Nanobody design against a 4'-phosphopantetheinyl transferase domain

A tryptophan set among phenylalanines, with charged residues nearby, marks this site on the 4'-phosphopantetheinyl transferase domain-containing protein from the Parcubacteria group. The binder is a 120-residue nanobody. All structures and shifts in binding described here are computed, and none has been checked by experiment.

Target sequence: MVGIDIIKIDRFRGFRREEYGFWRNVFTHDEWGGAFASAFPARRLAGVFACKEAVMKAVGSSYLGRFDKISVNSDTSGKPFVRLSDDDVEVSVSISHEKEYAVAFAIKIN

Starting nanobody: QVQLVESGGGLVQPGGSLRLSCAASGFTFRTSVNSWVRQAPGEGFEWVSSIYPGGFTTDGDSAKGRFTTSRDDAKNTLYLQMSNLQPEDTGVYYCATLWRDDDDEIEPSWGQGTQVTVSS

Backbone model:
């Protein structure tokens, strides 16, 4: 299965670091912390968010609406990958940014 | 005890409109993440939309431009306003929530669903 998602970065520009308690059902602590440690927090949050939505579309079923089952990480080269709650589900992802948008692609490998 | 009760489903003609409600109780609604999910007869579940704290919303591909999701934190109620309904929109519509219990553990909950039928 394949999922793609696009979201405007501007939707995240009003987010403040102190508001994690308000958003912690959507973002993990590491995702939030990593975004606000970056030069462009809104851009990073938008990428993570689009990635989670793309994964939900690609996997479907028990992942629909389950932001808590999906964490977005980066490898040592900065390339994104996801960790899913179910170890028998594997997904490959890609995140890109263009001007005012973040775009994410997810493909269910198994 | 957490409860999610969907209502407002029914039979409508193609092109019609319908407003679904999801009444929530038993948890802190203001910070919950709420989604509408639907299931057509004989099909899997499809994500319709999600609404986040503060009223931030995202829509699934089938909902874009036709459906509007909103929340009323004072009434602990989630809404789905559907317009230009088509037979493909027929199915059971569920509200689903992510919330935190007294031990600060994240929990999913689902309602029982409400039937939407779009037919001539």

Numbering runs sequentially along each chain, not by an antibody scheme. Initially, the binder's CDR2 loop meets target W23 and its aromatic neighbors, CDR1 lies against F22 and N25, and CDR3 reaches R24, N25 and R66 to D68. Each step changes the template, meaning the best design so far.

Step 1. In the L98G variant, predicted recognition of the target is far poorer. Binder L98, in CDR3, rests against target R66, F67 and D68. Glycine removes that side chain, which may cost the loop support, but the variant cannot be placed reliably. The template stands.

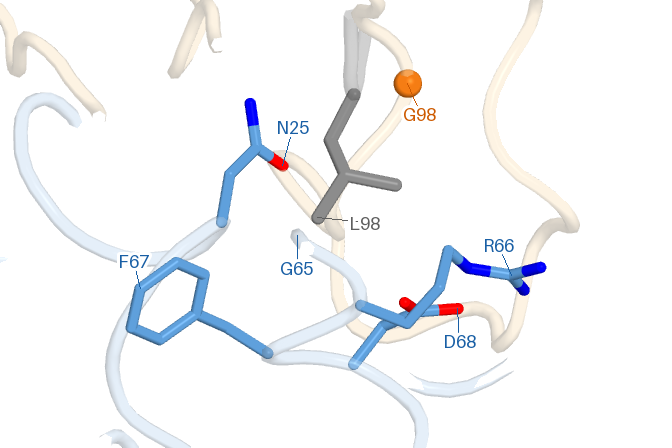
L98G overlaid on the template's pose near target R66, F67 and D68, with the old side chain gray, the new orange and target residues blue. In every panel, a dashed line is a polar contact in that particular model; a bond that most other predictions lack is treated as absent in the text.

Step 2. For the binder carrying P53S, modelled association is strongly disfavored relative to the template. This CDR2 proline lies against target F22 and W23. Serine yields no dependable pose; it plausibly gives up both nonpolar contact and loop rigidity. Proline stays.

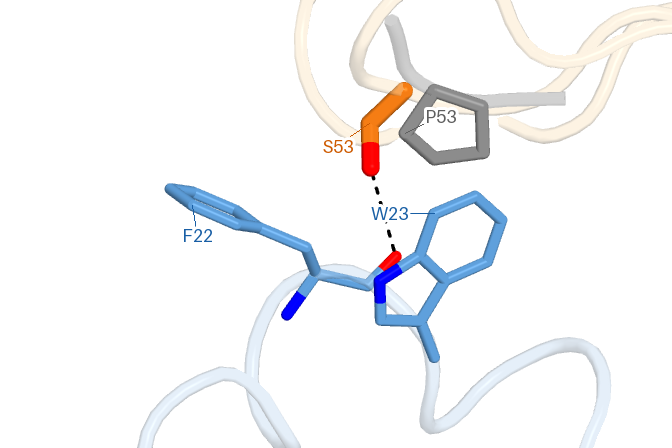
P53S beside target F22 and W23.

Step 3. Against the target, F56I makes for a much worse predicted binder. F56 in CDR2 nestles among target I7, R11, F12, F15, W23 and F49. The variant's placement is uncertain, but a smaller, branched side chain probably cannot fill the ring's space. F56 remains.

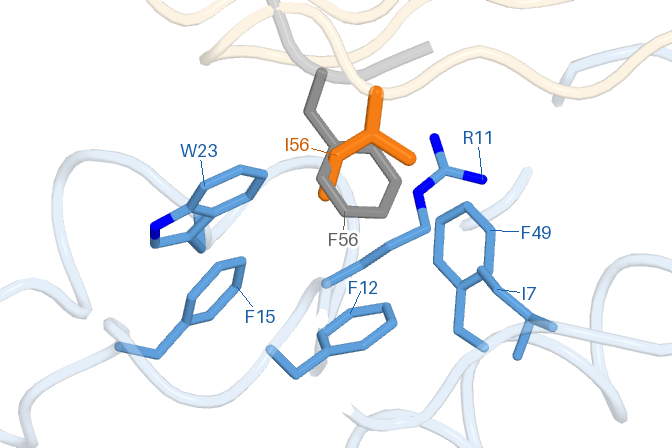
F56I among target I7, R11, F12, F15, W23 and F49.

Step 4. With S50I, computed recognition is far poorer. Binder S50, in CDR2, only grazes target F67. Isoleucine may crowd this spot, although no trustworthy pose is available to show it. The change is dropped.

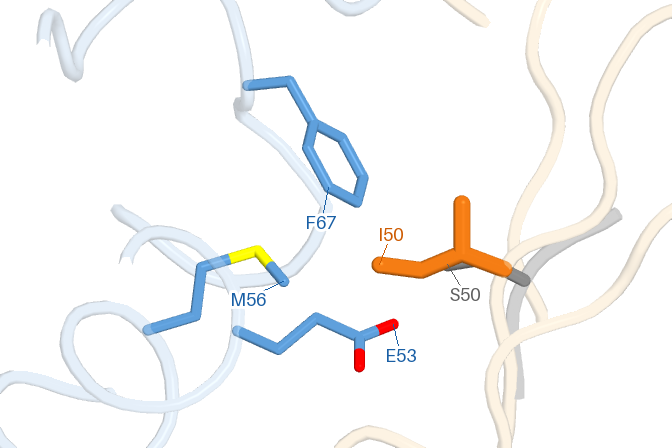
S50I overlaid on the template's pose near target E53, M56 and F67.

Step 5. For R100W, association is predicted to be strongly disfavored. R100 in CDR3 lies along target R24 despite their like charges, and hydrogen-bonds to its backbone and to N25. Tryptophan, which cannot be confidently positioned, is unlikely to reproduce those bonds. Arginine stays.

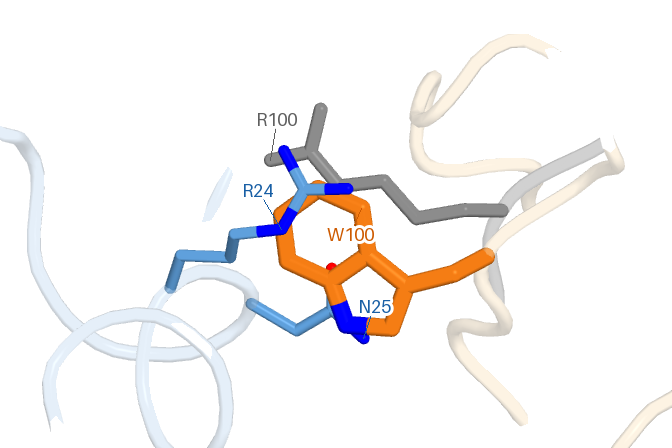
R100W overlaid on the template's pose beside target R24 and N25.

Step 6. T58G is expected to make a worse binder. T58 in CDR2 touches target F49 and E53 and hydrogen-bonds to the latter. Glycine has no side chain for either role, a likely explanation, though its pose is unresolved. Threonine is retained.

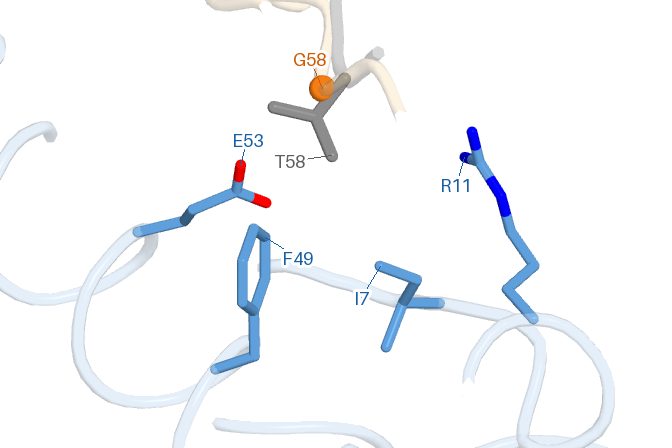
T58G overlaid on the template's pose near target F49 and E53.

Step 7. In the S50L variant, modelled recognition is much poorer. Serine's light touch on target F67 again gives way to an uncertain pose. Two differently branched hydrophobic residues now fare alike, suggesting that this position needs something small or polar. S50 stays.

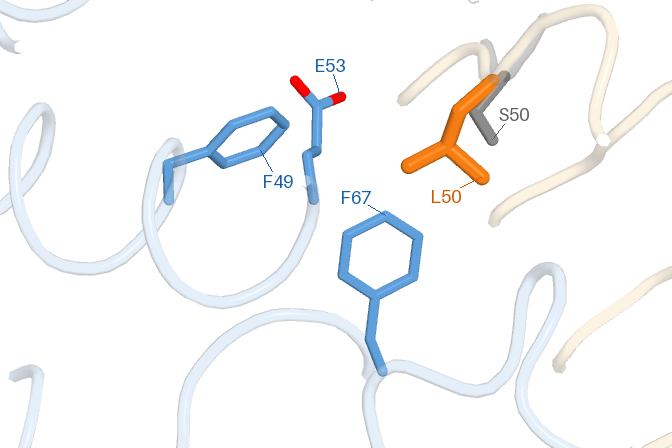
S50L overlaid on the template's pose near target F49, E53 and F67.

Step 8. For the binder carrying L98G and E107K, predicted association is strongly favored, and this becomes the template. G98 merely brushes target G65, and neither residue at CDR3 position 107 holds a steady contact. Binder V33 shifts from target N25 and F67 to G65, while binder S35 and W47 gain target L64 and M56, respectively. Since L98G alone fares badly, E107K makes the difference in this background. Direct contacts do not explain why; altered charge or loop shape might.

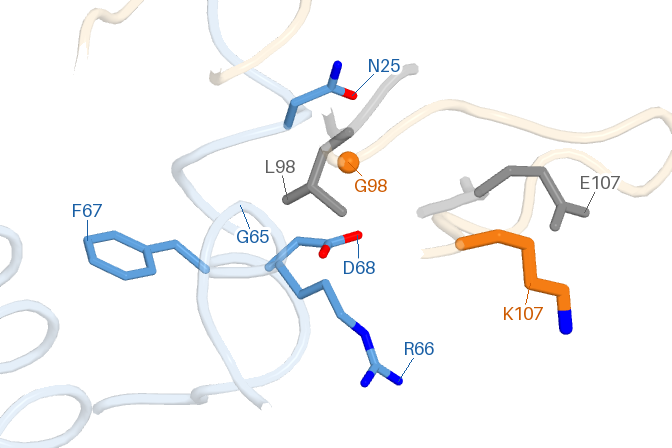
L98G and E107K with target N25 and G65 to D68.

Step 9. F56K makes for a far worse binder in the prediction. In this template, the ring contacts target I7, R11, F12 and F49. Lysine gives no reliable pose, and would presumably bring a positive charge into a largely nonpolar pocket beside R11. Phenylalanine is kept.

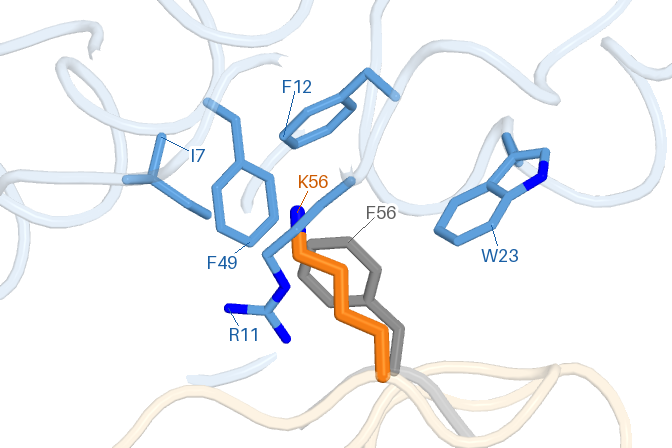
F56K overlaid on the template's pose among target I7, R11, F12 and F49.

Step 10. In the T31Q variant, computed recognition is poorer. Glutamine preserves this CDR1 position's contact with target F22 and its backbone hydrogen bond to N25, and adds a bond to the backbone of target G21. The contacts therefore leave the decline unexplained. T31 remains.

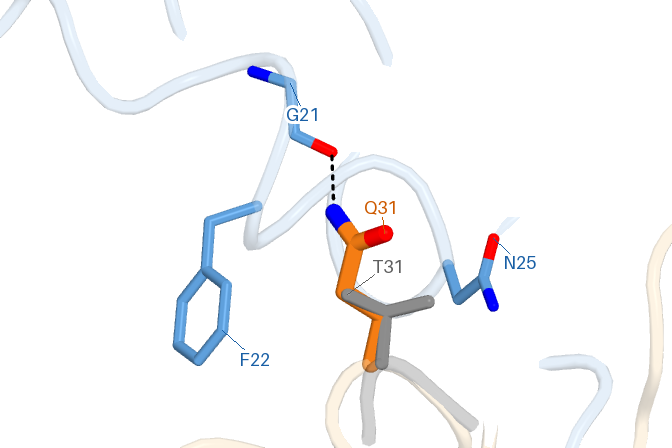
T31Q beside target G21, F22 and N25.

Step 11. With G98P, modelled association is strongly disfavored. Binder G98 scarcely meets target G65, so there is little contact to lose. Proline may force an unsuitable backbone shape on CDR3, though the complex is too uncertain to tell. Glycine stays.

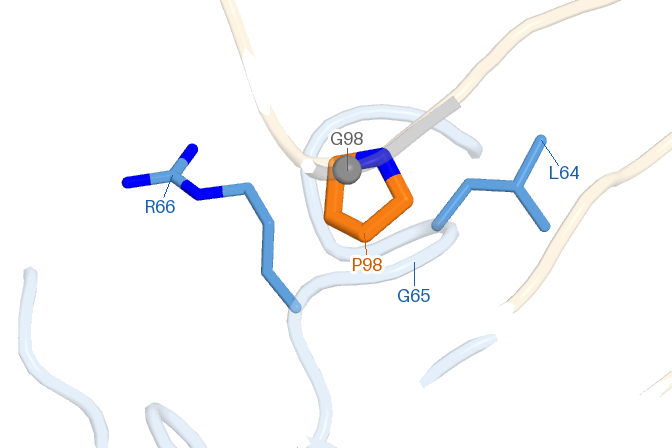
G98P overlaid on the template's pose near target L64, G65 and R66.

Step 12. G98V makes for a much worse predicted binder. Glycine's faint contact with target G65 is again replaced by no dependable arrangement. Leucine fits here in the starting design, so bulk alone is an incomplete explanation; perhaps the loop bearing K107 needs glycine's flexibility. The template is unchanged.

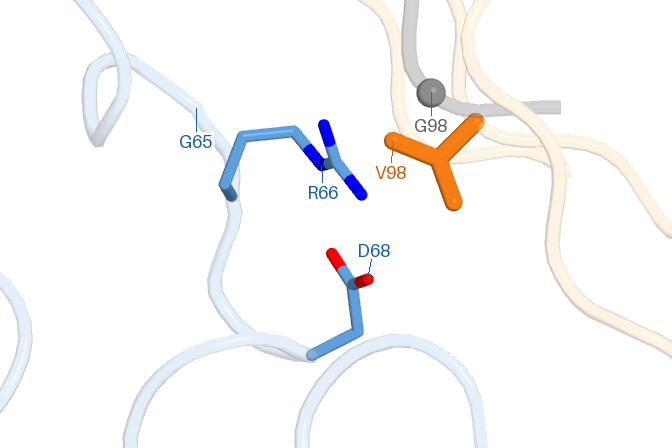
G98V near target G65, R66 and D68.

Step 13. In the Y52L variant, predicted recognition is better, and the change carries forward. Leucine keeps this CDR2 position's contacts with target W23, V26 and F49, giving up F67 and a hydrogen bond to E53. Binder V33 returns from target G65 to N25 and F67, binder V37 replaces S35 against target L64, and binder P53 loses target W23. A compact hydrophobic residue may settle into this patch more easily than tyrosine.

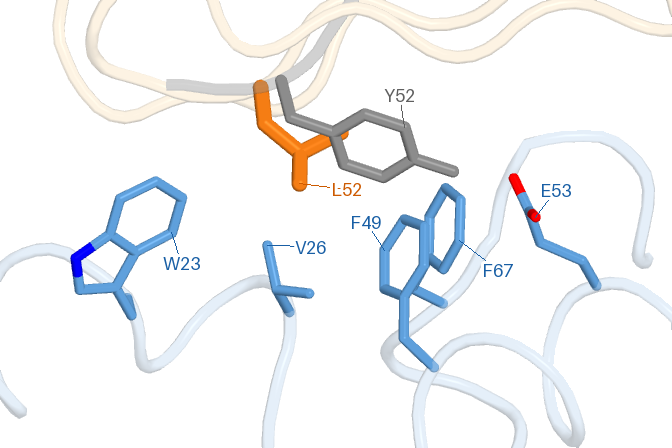
Y52L among target W23, V26, F49, E53 and F67.

Step 14. For the binder carrying L52W, computed association is strongly disfavored. Leucine fits against target W23, V26 and F49, whereas tryptophan has no secure placement. A space that accepts leucine or tyrosine is probably too tight for the double ring. L52 stays.

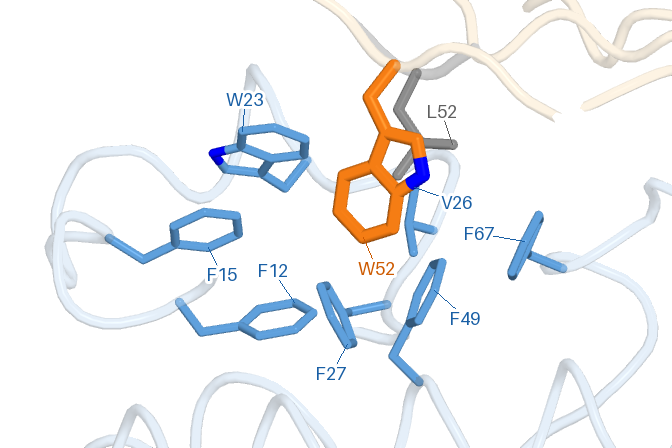
L52W among target W23, V26, F49 and neighboring phenylalanines.

Step 15. G54W is expected to make a far worse binder. G54 in CDR2 just skims target F22. A broad, rigid ring may not fit along this aromatic edge, although the variant's pose is undetermined. The change is discarded.

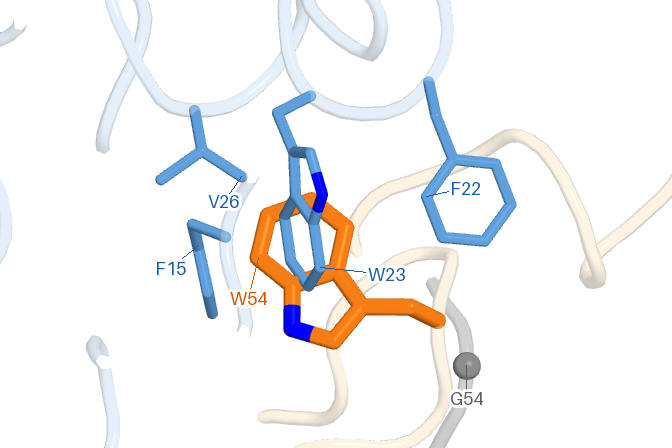
G54W overlaid on the template's pose near target F15, F22, W23 and V26.

Step 16. With G54K, modelled recognition is better, giving a new template. Where glycine hardly reaches target F22, lysine lies along F22 and W23 and forms a salt bridge with E19. Binder P53 regains target W23, and binder S50 loses target F67. Unlike tryptophan, a slender, flexible chain seems able to pass the rings and deliver a charge beyond them.

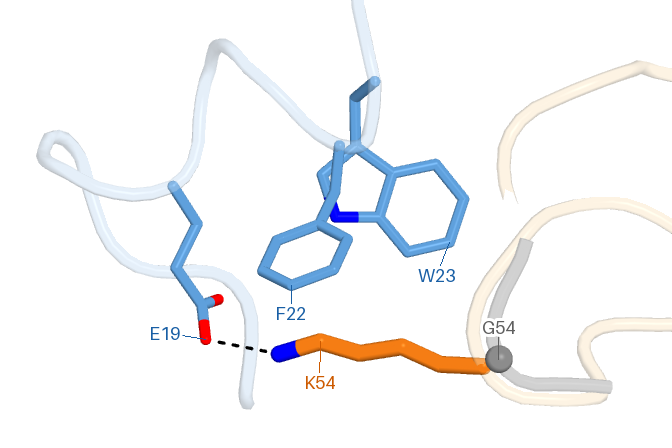
G54K beside target E19, F22 and W23.

Step 17. For K54G together with K107E, predicted association is strongly disfavored. The bridge to target E19 disappears, while position 107 still has no steady partner. Binder F56 loses target W23, and binder R100 and I106 lose interactions with N25, despite gains elsewhere at target F22 and R24. The drop exceeds the gain in step 16, suggesting that K107 also matters. Both lysines stay.

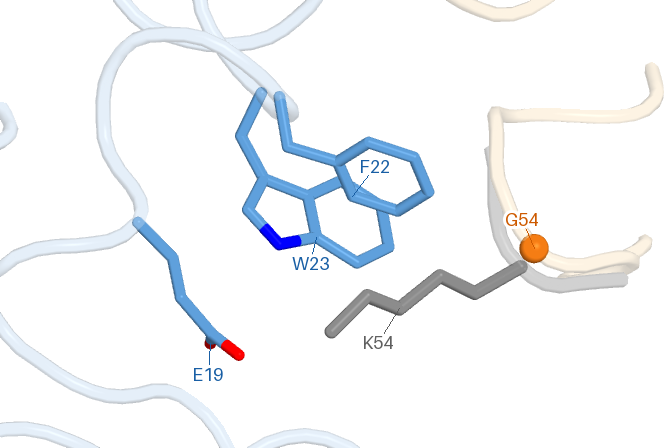
K54G beside target E19, F22 and W23.

Step 18. L52Q with T58R makes for a much worse computed binder. Q52 keeps target V26 and F49 but loses W23, as does binder K54. R58 forms salt bridges with target D5 and E53 and a hydrogen bond to the I6 backbone, yet approaches the positive R11. Polarity in the hydrophobic patch or charge repulsion could outweigh the new bonds, but neither change is tested alone. Neither is kept.

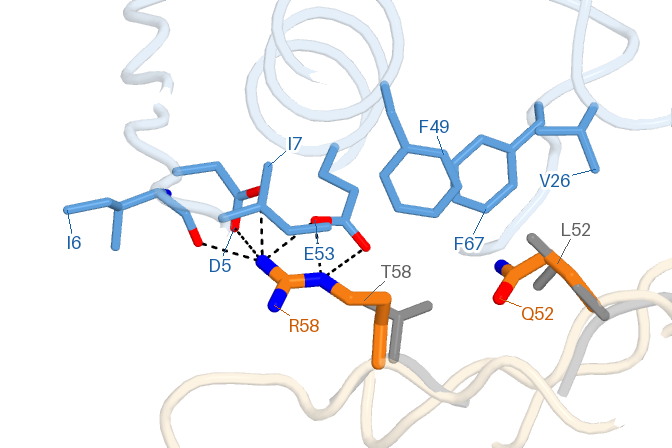
L52Q and T58R with target D5, I6, V26, F49 and E53.

Step 19. In the variant with R100Y and I106H, predicted recognition is poorer. Y100 only grazes target R24 and N25, losing arginine's hydrogen bonds. CDR3 position 106 moves from target N25 and D68 to S85 and D86, and binder D104 loses its salt bridge to target R24. The loop appears to shift, though the two changes cannot be separated. The template stands.

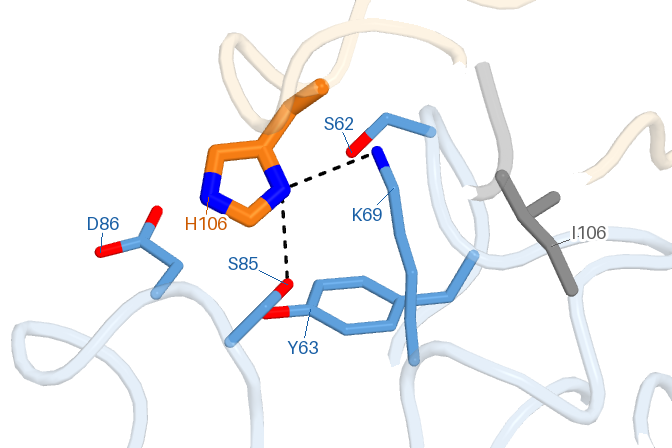
I106H near target S85 and D86, with the earlier binder overlaid on the new pose.

The best design overall comes from step 16. It carries Y52L, G54K, L98G and E107K, has a confidently modelled interface, and is predicted to bind far better than the start.

Final nanobody: QVQLVESGGGLVQPGGSLRLSCAASGFTFRTSVNSWVRQAPGEGFEWVSSILPKGFTTDGDSAKGRFTTSRDDAKNTLYLQMSNLQPEDTGVYYCATGWRDDDDEIKPSWGQGTQVTVSS

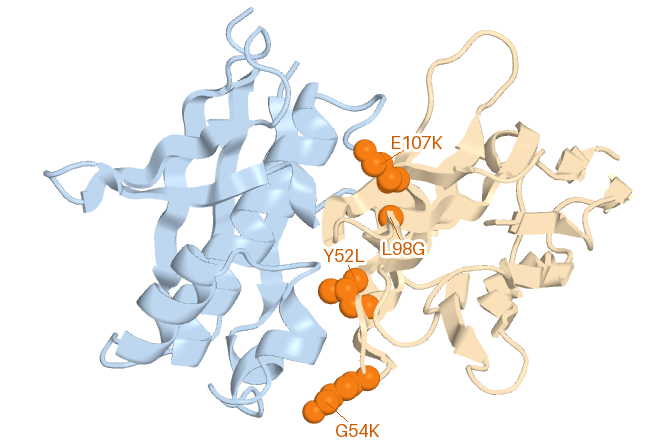
The final complex, with the target pale blue, the binder pale orange and side chains that differ from the start as orange spheres.

For this target, the predictions favor a CDR2 fitted closely to the aromatic patch around W23 and F49. That means phenylalanine at binder position 56, proline at 53 and a compact hydrophobic leucine at 52, flanked by lysine at 54 to reach target E19 and threonine at 58 to bond with E53. In CDR3, they favor G98 paired with K107, while R100, D104 and I106 hold target R24, N25 and D68. Binder framework residues V37, W47 and D61 add contacts that remain untested.

The predictions disfavor larger hydrophobic residues at binder position 50, tryptophan at 52, 54 or 100, loss of the ring at 56, and proline or valine at 98. Extra hydrogen bonds or salt bridges, as with Q31 and R58, do not by themselves ensure better predicted binding.